# Fitting a minibinder to an M22 glycoprotease

How do you cover a greasy patch of protein when charged side chains stand around it? That is the problem at this largely helical site on the peptidase M22 glycoprotease from Thermanaerovibrio, where leucine, valine and alanine share the surface with glutamate and arginine.

Target sequence: MTRLLLLDTSCGLTSAGVVDAGGILGEVRLDLGRRQSSLLPNVVEDLLRLLDVSLQSLEGIGVVVGPGVYTGLRVGVCYAAGLAEALGVEVYPVSTLDAMAFEPPLWDGPTCAFVRAKRGFLYAAIYDDPSSGPCWGPYMVEAGDLMGRLAGSGVRLVRGPRCEELRLEGTPFRFEELRSPSIRGMIRSVEAGLSSLESPVDVRVMYLREPDFGPPSCHG

Starting binder: MTEEERRRRIEEIMDERLDEFAAALDAVEDGADEFSEAEYERIADDILAYYIRVLAERFRALRR

A model of the two together, with the target as the first chain:
């Protein structure tokens, strides 16, 4: 693996990590609140300094592009794209849910990963094998509708923030709390080929709109 | 320009422009009552694309 800086600002936290063929050289995960945009450059500078890694040694930048908290996503994408341009390198745009589906430890069986959207809604996807990408989604869906779908689906692991709040009685789900994608999950998503290098000026935030209950056909 | 000076210039540009970007988003959010949610997000993405392009122009000039 080439030397990468990996960034996630998708879910209210700020994560940064430096990785290469030897694995994760170092990482931080911080709750910066309203100071995320003003402190993100400092976080990266300090991480690189502590690791004795020069900016010029970076061979690419990965950034989570969504779905998630769009204000944070825009900050992270702006920073990642600008820095990649400054260094003359390209960007791995990483899906939030792909990276969460790859969260260790490995689960033997289908997985649902989600993050929270507006009140009562989730951004969710289902994976039979994370290395193949989602078999369902990603979609914005009501939490109850998601859990009803999962009850009939063979999914046994549900991952996301405050996931125990979604529990339905009599269903065999294992719940695993996961607030945001990890650097390890991002690495695995990139290694699986779910993210391809892009020019910095082409990187976009991934927006999910319209739940599965989208507008009726125009015949109504 | 030494490698350390170049690093410092990159860091200064990134810090300043990300702050400007965040301020631009805050200004749009302060006026958001005039926009649907989809319109606000489209405007915010246009601002994002603009700032990525500004950064690209600045750093191409610096590399030369």
């Amino acid at each position: 693996m080439t030397r990468l800086l990996l960034l996630d600002t998708s879910c209210g936290l700020t994560s940064a990590g430096v990785v290469d063929a030897g694995g994760i050289l170092g990482e931080v995960r911080l709750d910066l609140g309203r100071r995320q945009s003003s402190l993100l450059p400092n976080v990266v500078e300090d991480l690189l300094r502590l690791l004795d890694v020069s900016l010029q040694s970076l061979e690419g930048i990965g950034v989570v592009v969504g779905p998630g908290v769009y204000t944070g996503l825009r900050v992270g994408v702006c920073y990642a794209a600008g820095l990649a341009e400054a260094l003359g390198v390209e960007v791995y745009p990483v899906s939030t849910l792909d990276a969460m589906a790859f969260e260790p430890p490995l689960w033997d069986g289908p997985t649902c990963a989600f993050v929270r959207a507006k009140r009562g809604f989730l951004y969710a996807a289902i994976y039979d094998d994370p290395s193949s990408g989602p078999c369902w989604g990603p979609y914005m869906v009501e939490a109850g509708d998601l859990m009803g779908r999962l009850a009939g689906s063979g999914v046994r692991l549900v991952r996301g923030p405050r996931c125990e709040e979604l529990r339905l009685e009599g269903t065999p789900f294992r719940f695993e709390e996961l607030r945001s994608p990890s650097i390890r999950g991002m690495i695995r998503s990139v290694e699986a080929g779910l993210s391809s290098l892009e020019s910095p000026v082409d990187v976009r935030v991934m927006y999910l709109r319209e739940p599965d209950f989208g507008p009726p056909s125009c015949h109504g | 320009m030494t490698e350390e000076e170049r690093r410092r210039r990159i860091e200064e540009i990134m810090d300043e422009r990300l702050d400007e970007f965040a301020a631009a988003l805050d200004a749009v959010e302060d006026g958001a009552d005039e926009f649907s949610e989809a319109e606000y997000e489209r405007i915010a993405d246009d601002i994002l694309a603009y700032y990525i392009r500004v950064l690209a122009e600045r750093f191409r000039a610096l590399r030369r």

The 64-residue binder meets the target with two helices. Each step mutates the best design so far, called the baseline. Every structure and binding outcome here is computed, not measured.

Step 1. Leu25→Ala and Ala56→Val send predicted binding downward. On helix 2, Val56 keeps alanine's contact with target Glu85 and adds target Val201, which binder Ile52 stops touching. On helix 1, Ala25 no longer reaches target Arg74. The added contact may simply replace an old one, leaving that loss unpaid.

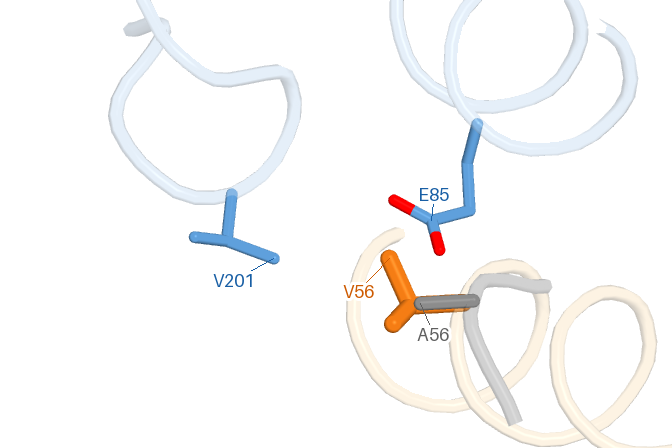
Ala56→Val beside target Glu85 and Val201, with the old side chain gray, the new one orange and target residues blue. Dashes in these pictures mark polar contacts in a single prediction; some don't hold up in repeat predictions, and the text doesn't count them.

Step 2. Next is the Glu41→Lys, Asp45→Gly variant, whose predicted binding is far weaker than the baseline's. Both original helix 2 acids rest against target Tyr207: Asp45 hydrogen-bonds to it, and Glu41 also forms a salt bridge with target Arg209. The variant cannot be placed reliably, with charge reversal and a helix-loosening glycine both plausible causes.

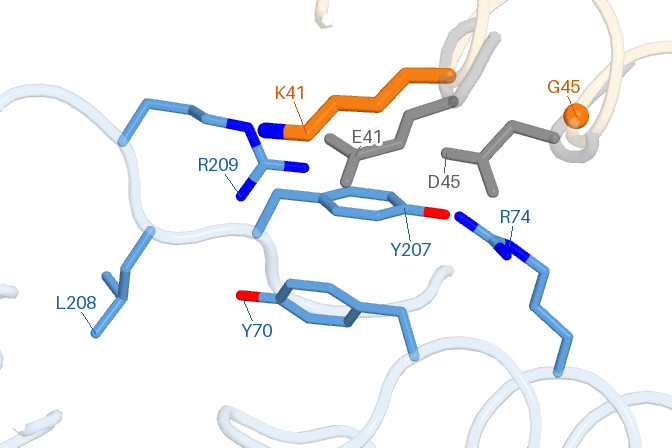
Glu41→Lys and Asp45→Gly laid onto the earlier pose, near target Arg74, Tyr207 and Arg209.

Step 3. Glu11→Asp with Ile52→Ala likely makes a looser binder. Asp11 withdraws from the like-charged target Glu45, while Ala52 gives up target Ala81 and Val201 and only grazes Cys78. The binder shifts, and new contacts, including a salt bridge from its Asp19 to target Arg35, apparently fail to compensate.

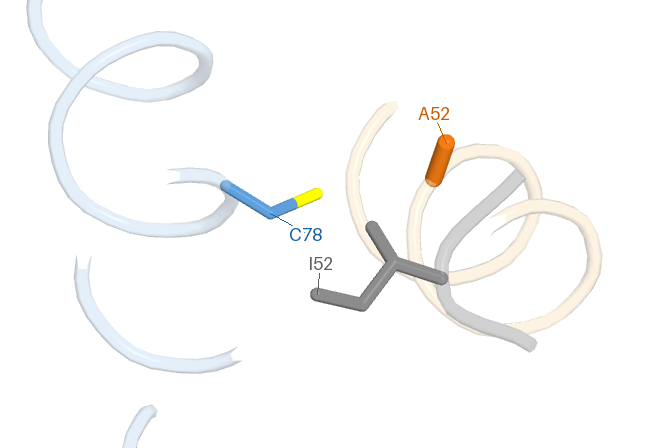
Ile52→Ala near target Cys78, with the old binder laid onto the new pose.

Step 4. With Ile10→Val and Glu11→Tyr in place, the binder is predicted to roughly match the baseline. Both helix 1 positions keep their target partners, Ala86 and Glu45 respectively, and add target Leu55. Binder Met14 loses target Leu83, however, so gains and losses may cancel. Neither mutation is kept.

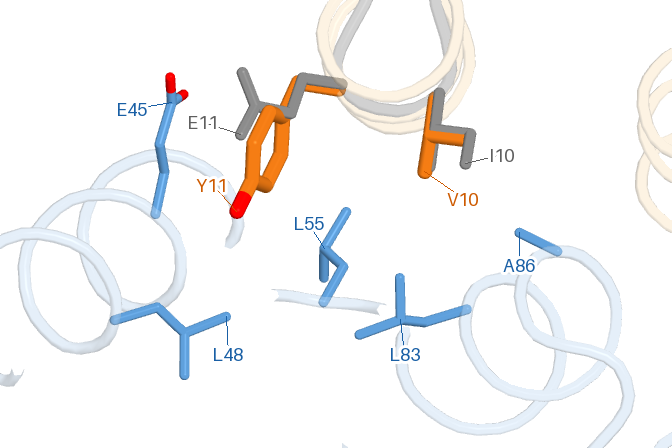
Ile10→Val and Glu11→Tyr with target Glu45, Leu55 and Ala86.

Step 5. For Asp45→Trp and Ile52→Leu, the affinity forecast is sharply down. No dependable pose emerges to explain it. A bulky indole replaces the acid that hydrogen-bonds to target Tyr207, and the side chain against target Ala81 and Val201 changes its branching; either could spoil the fit.

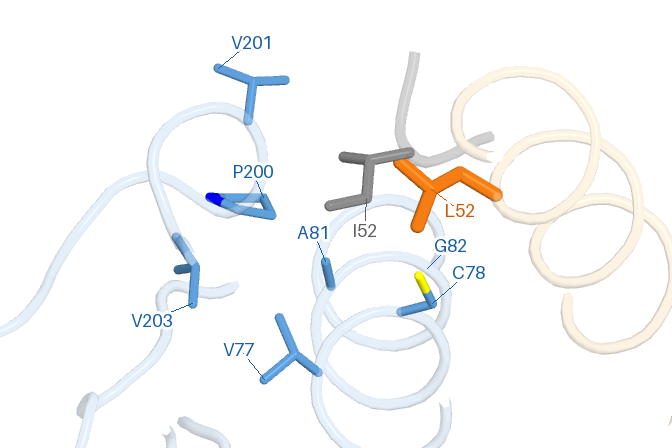
Ile52→Leu among target Val77, Ala81 and Val201.

Step 6. Ala22→Tyr and Leu55→Tyr lower predicted binding. Where alanine only brushes target Ser37, Tyr22 lies against both Ser37 and Val75, and Tyr55 adds target Cys78 to Gly82. But binder Leu18 loses target Val75, and binder Leu25 loses target Arg74, suggesting that the rings disturb existing packing.

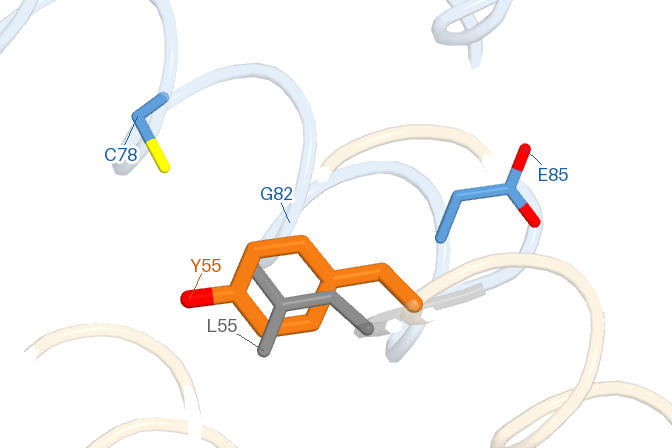
Binder Leu55→Tyr beside target Cys78, Gly82 and Glu85.

Step 7. The variant carrying Met14→Ile and Tyr51→Gly is modelled to bind more weakly than the baseline. Met14 spans target Tyr79, Gly82 and Leu83, whereas isoleucine, branched close to the backbone, retains only Tyr79. Binder position 51 hardly meets target Cys78 either way, though glycine could destabilize helix 2.

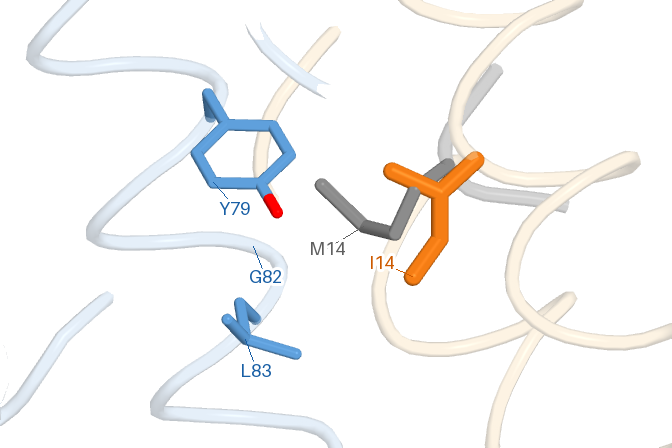
Met14→Ile facing target Tyr79, Gly82 and Leu83.

Step 8. Glu3→Gln and Leu55→Val are expected to make a much looser binder. In the baseline, Glu3 touches target Gln56, and binder Leu55 covers target Gly82. Glycine leaves room for a partner's side chain, and valine may be too short to fill it, but the variant's placement is too uncertain to tell.

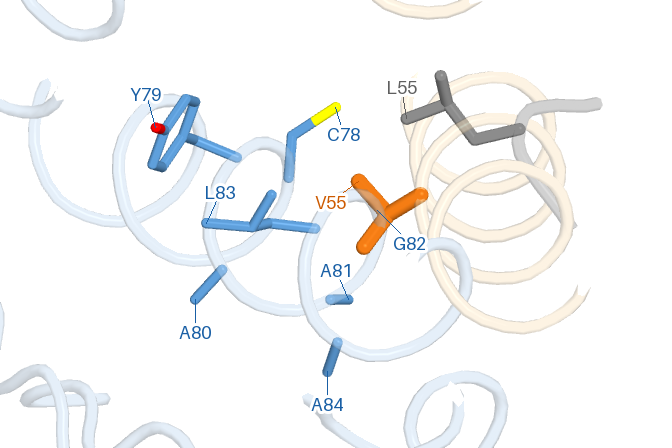
Binder Leu55→Val laid onto the earlier pose, near target Cys78, Ala81 and Gly82.

Step 9. With Met14→Leu and Ala38→Glu, the binder is predicted to outperform the baseline. Leu14 preserves methionine's contacts with target Tyr79, Gly82 and Leu83 using a less flexible side chain. On helix 2, Glu38 reaches the positively charged target Arg209, where alanine has no lasting partner. Either could help, and both carry forward.

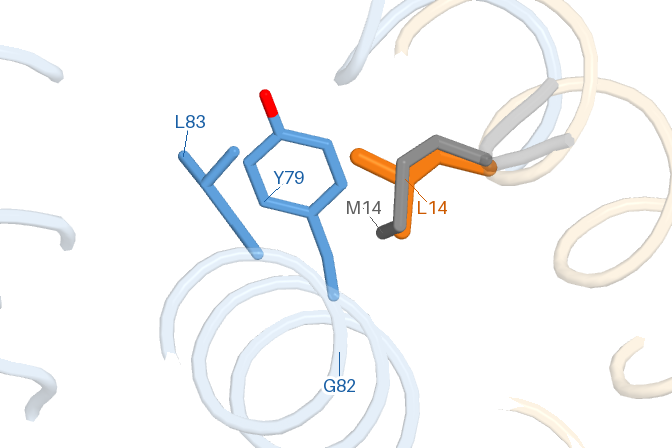
Met14→Leu facing target Tyr79, Gly82 and Leu83.

Step 10. For Leu14→Tyr and Leu48→Met, computed affinity is steeply down. Leu14 fits against target Tyr79, Gly82 and Leu83, and binder Leu48 against target Val77 and Cys78. Tyrosine may be too large or methionine too flexible, but there is no trustworthy pose to check.

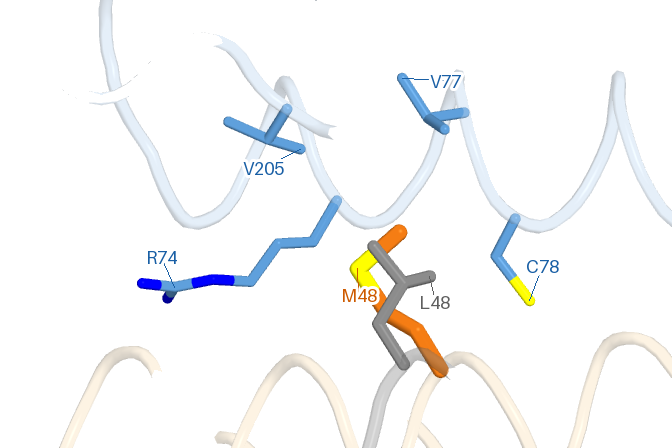
Binder Leu48→Met near target Arg74, Val77 and Cys78.

Step 11. Ala22→Val and Phe59→Trp move predicted binding downward. Val22 settles more fully on target Ser37. Trp59 keeps target Ala86 and hydrogen-bonds to its backbone, but loses phenylalanine's contacts with target Gly82 and Glu85. That broader packing may be worth more than the bond.

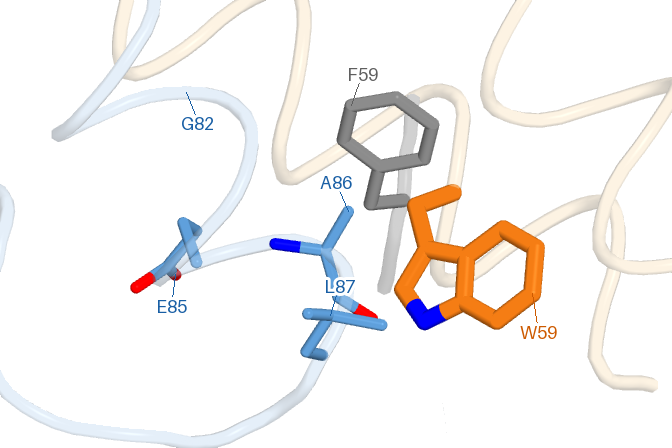
Phe59→Trp beside target Gly82, Glu85 and Ala86.

Step 12. Here the variant is Arg7→Glu with Glu11→Tyr, and its predicted binding is far stronger than the baseline's. The mutations remove like-charge pairings of Arg7 with target Arg49 and Glu11 with target Glu45. Glu7 now meets target Ser54 and hydrogen-bonds to the backbone of target Leu55, while Tyr11 lies across target Glu45 and Leu55. Tyr11 brings no net gain alongside Val10 in step 4, so Glu7 or the combination may matter. Both join the baseline.

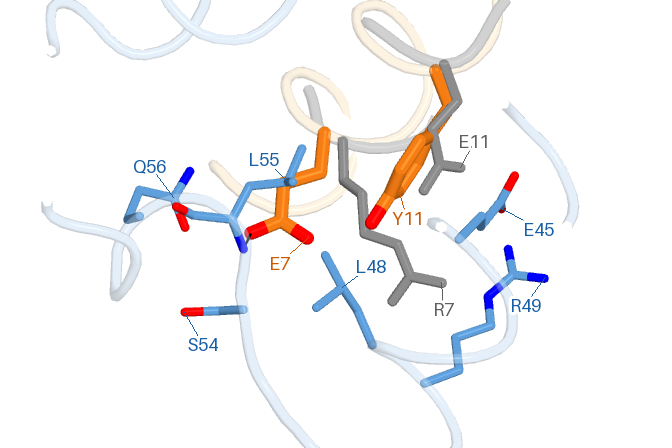
Arg7→Glu and Glu11→Tyr with target Glu45, Arg49, Ser54 and Leu55.

Step 13. Leu18→Arg with Glu41→Asp likely loosens binding a great deal. Leu18 nestles among target Leu40, Pro41, Val75, Cys78 and Tyr79. Arginine keeps only Pro41 of these and hydrogen-bonds to the target backbone at Ser37 and Ser38. Asp41 retains glutamate's partners and adds a salt bridge to target Arg74, so the vacated hydrophobic pocket is the likelier cause.

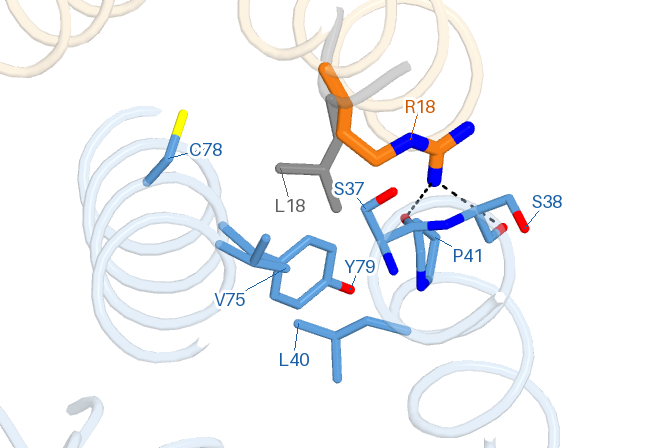
Leu18→Arg among target Ser37, Ser38, Pro41, Val75 and Tyr79.

Step 14. With Ala44→Leu and Phe59→Met in place, the binder is expected to beat the baseline. Leu44 still meets target Arg74, and Met59 still meets target Glu85 and Ala86. Elsewhere, binder Phe21 gains target Val75 and binder Asp45 forms a salt bridge with Arg74, while binder Glu41 loses its bridge to target Arg209. Snugger packing around Arg74 may contribute, though neither mutation is tested alone. Both are kept.

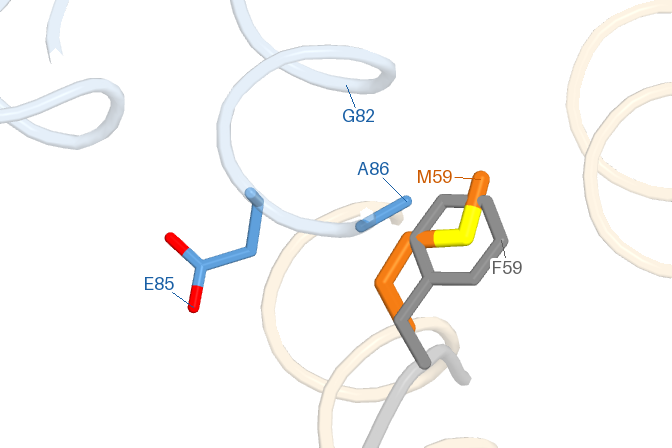
Phe59→Met beside target Gly82, Glu85 and Ala86.

Step 15. For Asp15→Glu and Asp19→Glu, predicted affinity is essentially flat. Glu15 touches target Pro41 just as aspartate does, and Glu19 loses only glancing contact with target Ser37 and Ser38. Lengthening these helix 1 acids seems to change little, and the baseline stays.

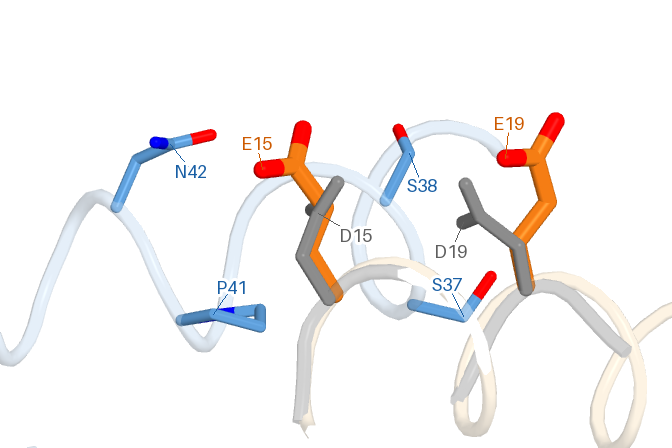
Asp15→Glu and Asp19→Glu near target Ser37, Ser38 and Pro41.

Step 16. Glu7→Arg and Leu14→Thr drive predicted binding far downward. Arg7 trades the backbone hydrogen bond at target Leu55 for a salt bridge with target Glu45, and binder Tyr11 also leaves that leucine. The small, polar Thr14 holds target Tyr79 but loses Gly82 and Leu83, echoing isoleucine in step 7. Both changes plausibly hurt.

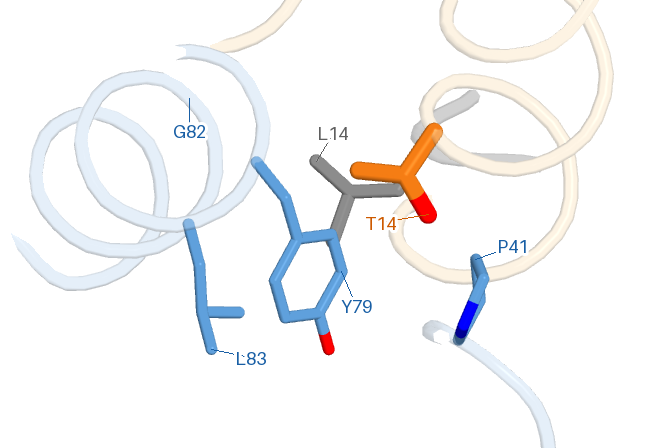
Leu14→Thr facing target Tyr79, Gly82 and Leu83.

Step 17. The Leu44→Lys, Leu48→Arg variant has much weaker modelled binding than the baseline. Lys44 stays against target Arg74, now bringing a like charge. Arg48 hydrogen-bonds to the backbone of target Val203, but abandons target Val77 and Cys78 and approaches target Arg204. Salt bridges to target Lys118 and Arg74 also vanish. Repulsion probably compounds the lost packing.

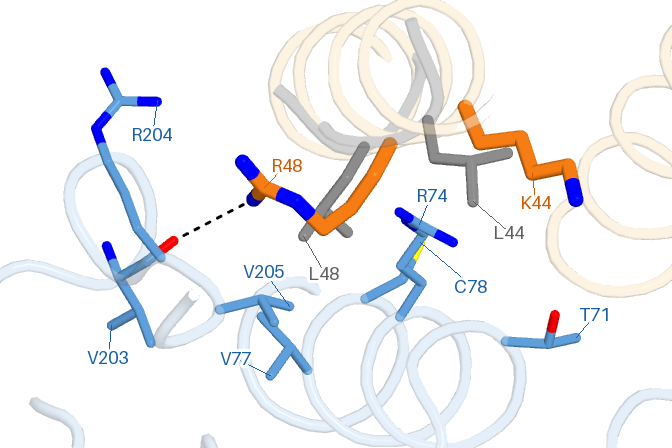
Binder Leu44→Lys and Leu48→Arg near target Arg74, Val77, Val203 and Arg204.

Step 18. Glu7→Ile and Ile52→Trp are predicted to make a far looser binder, with no reliable placement. Isoleucine's side chain cannot reproduce Glu7's hydrogen bond to target Leu55, and tryptophan may overfill the space beside target Ala81 and Val201.

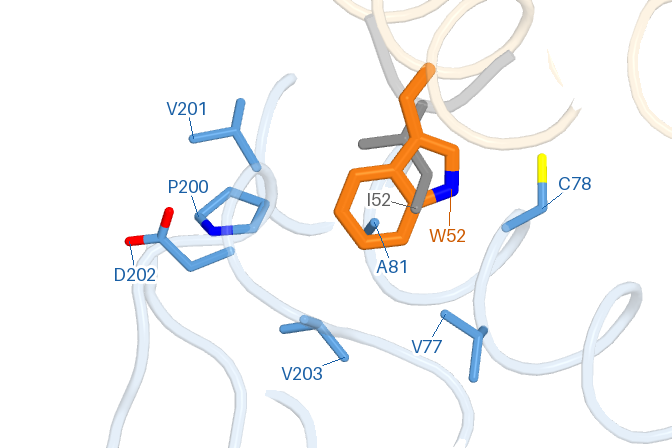
Ile52→Trp among target Val77, Ala81 and Val201.

The best design is the one from step 14, which has a confidently modelled interface and is predicted to bind far better than the start. It carries Arg7→Glu, Glu11→Tyr, Met14→Leu, Ala38→Glu, Ala44→Leu and Phe59→Met.

Final binder: MTEEERERRIYEILDERLDEFAAALDAVEDGADEFSEEEYERILDDILAYYIRVLAERMRALRR

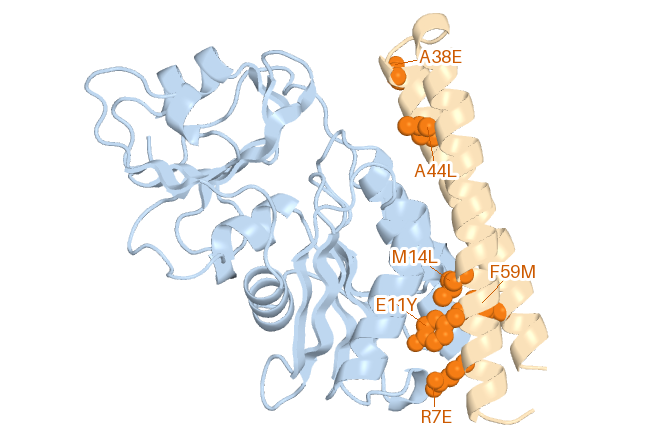
The final complex, with the target pale blue, the binder pale orange and side chains that differ from the start as orange spheres.

What does this target want? Because the mutations come in pairs, single-position lessons are inferences. The predictions favor a hydrophobic center of binder Leu14, Leu18, Phe21, Leu48, Ile52 and Leu55 along the target helix spanning Arg74 to Ala86, flanked by binder Leu44 and Met59. Medium-sized nonpolar side chains suit most of these positions, and shape seems to count: at 14, leucine keeps contacts that isoleucine loses.

Around that center, they favor complementary polar groups: binder Glu7 at the backbone of target Leu55, a neutral Tyr11 over target Glu45, helix 2 acids toward target Arg74, Lys118 and Arg209, and binder Arg60 and Arg63 against target Glu85. They disfavor shrinking the central side chains, swapping central leucines or isoleucine for large rings or charges, and facing the target's arginines with more positive charge.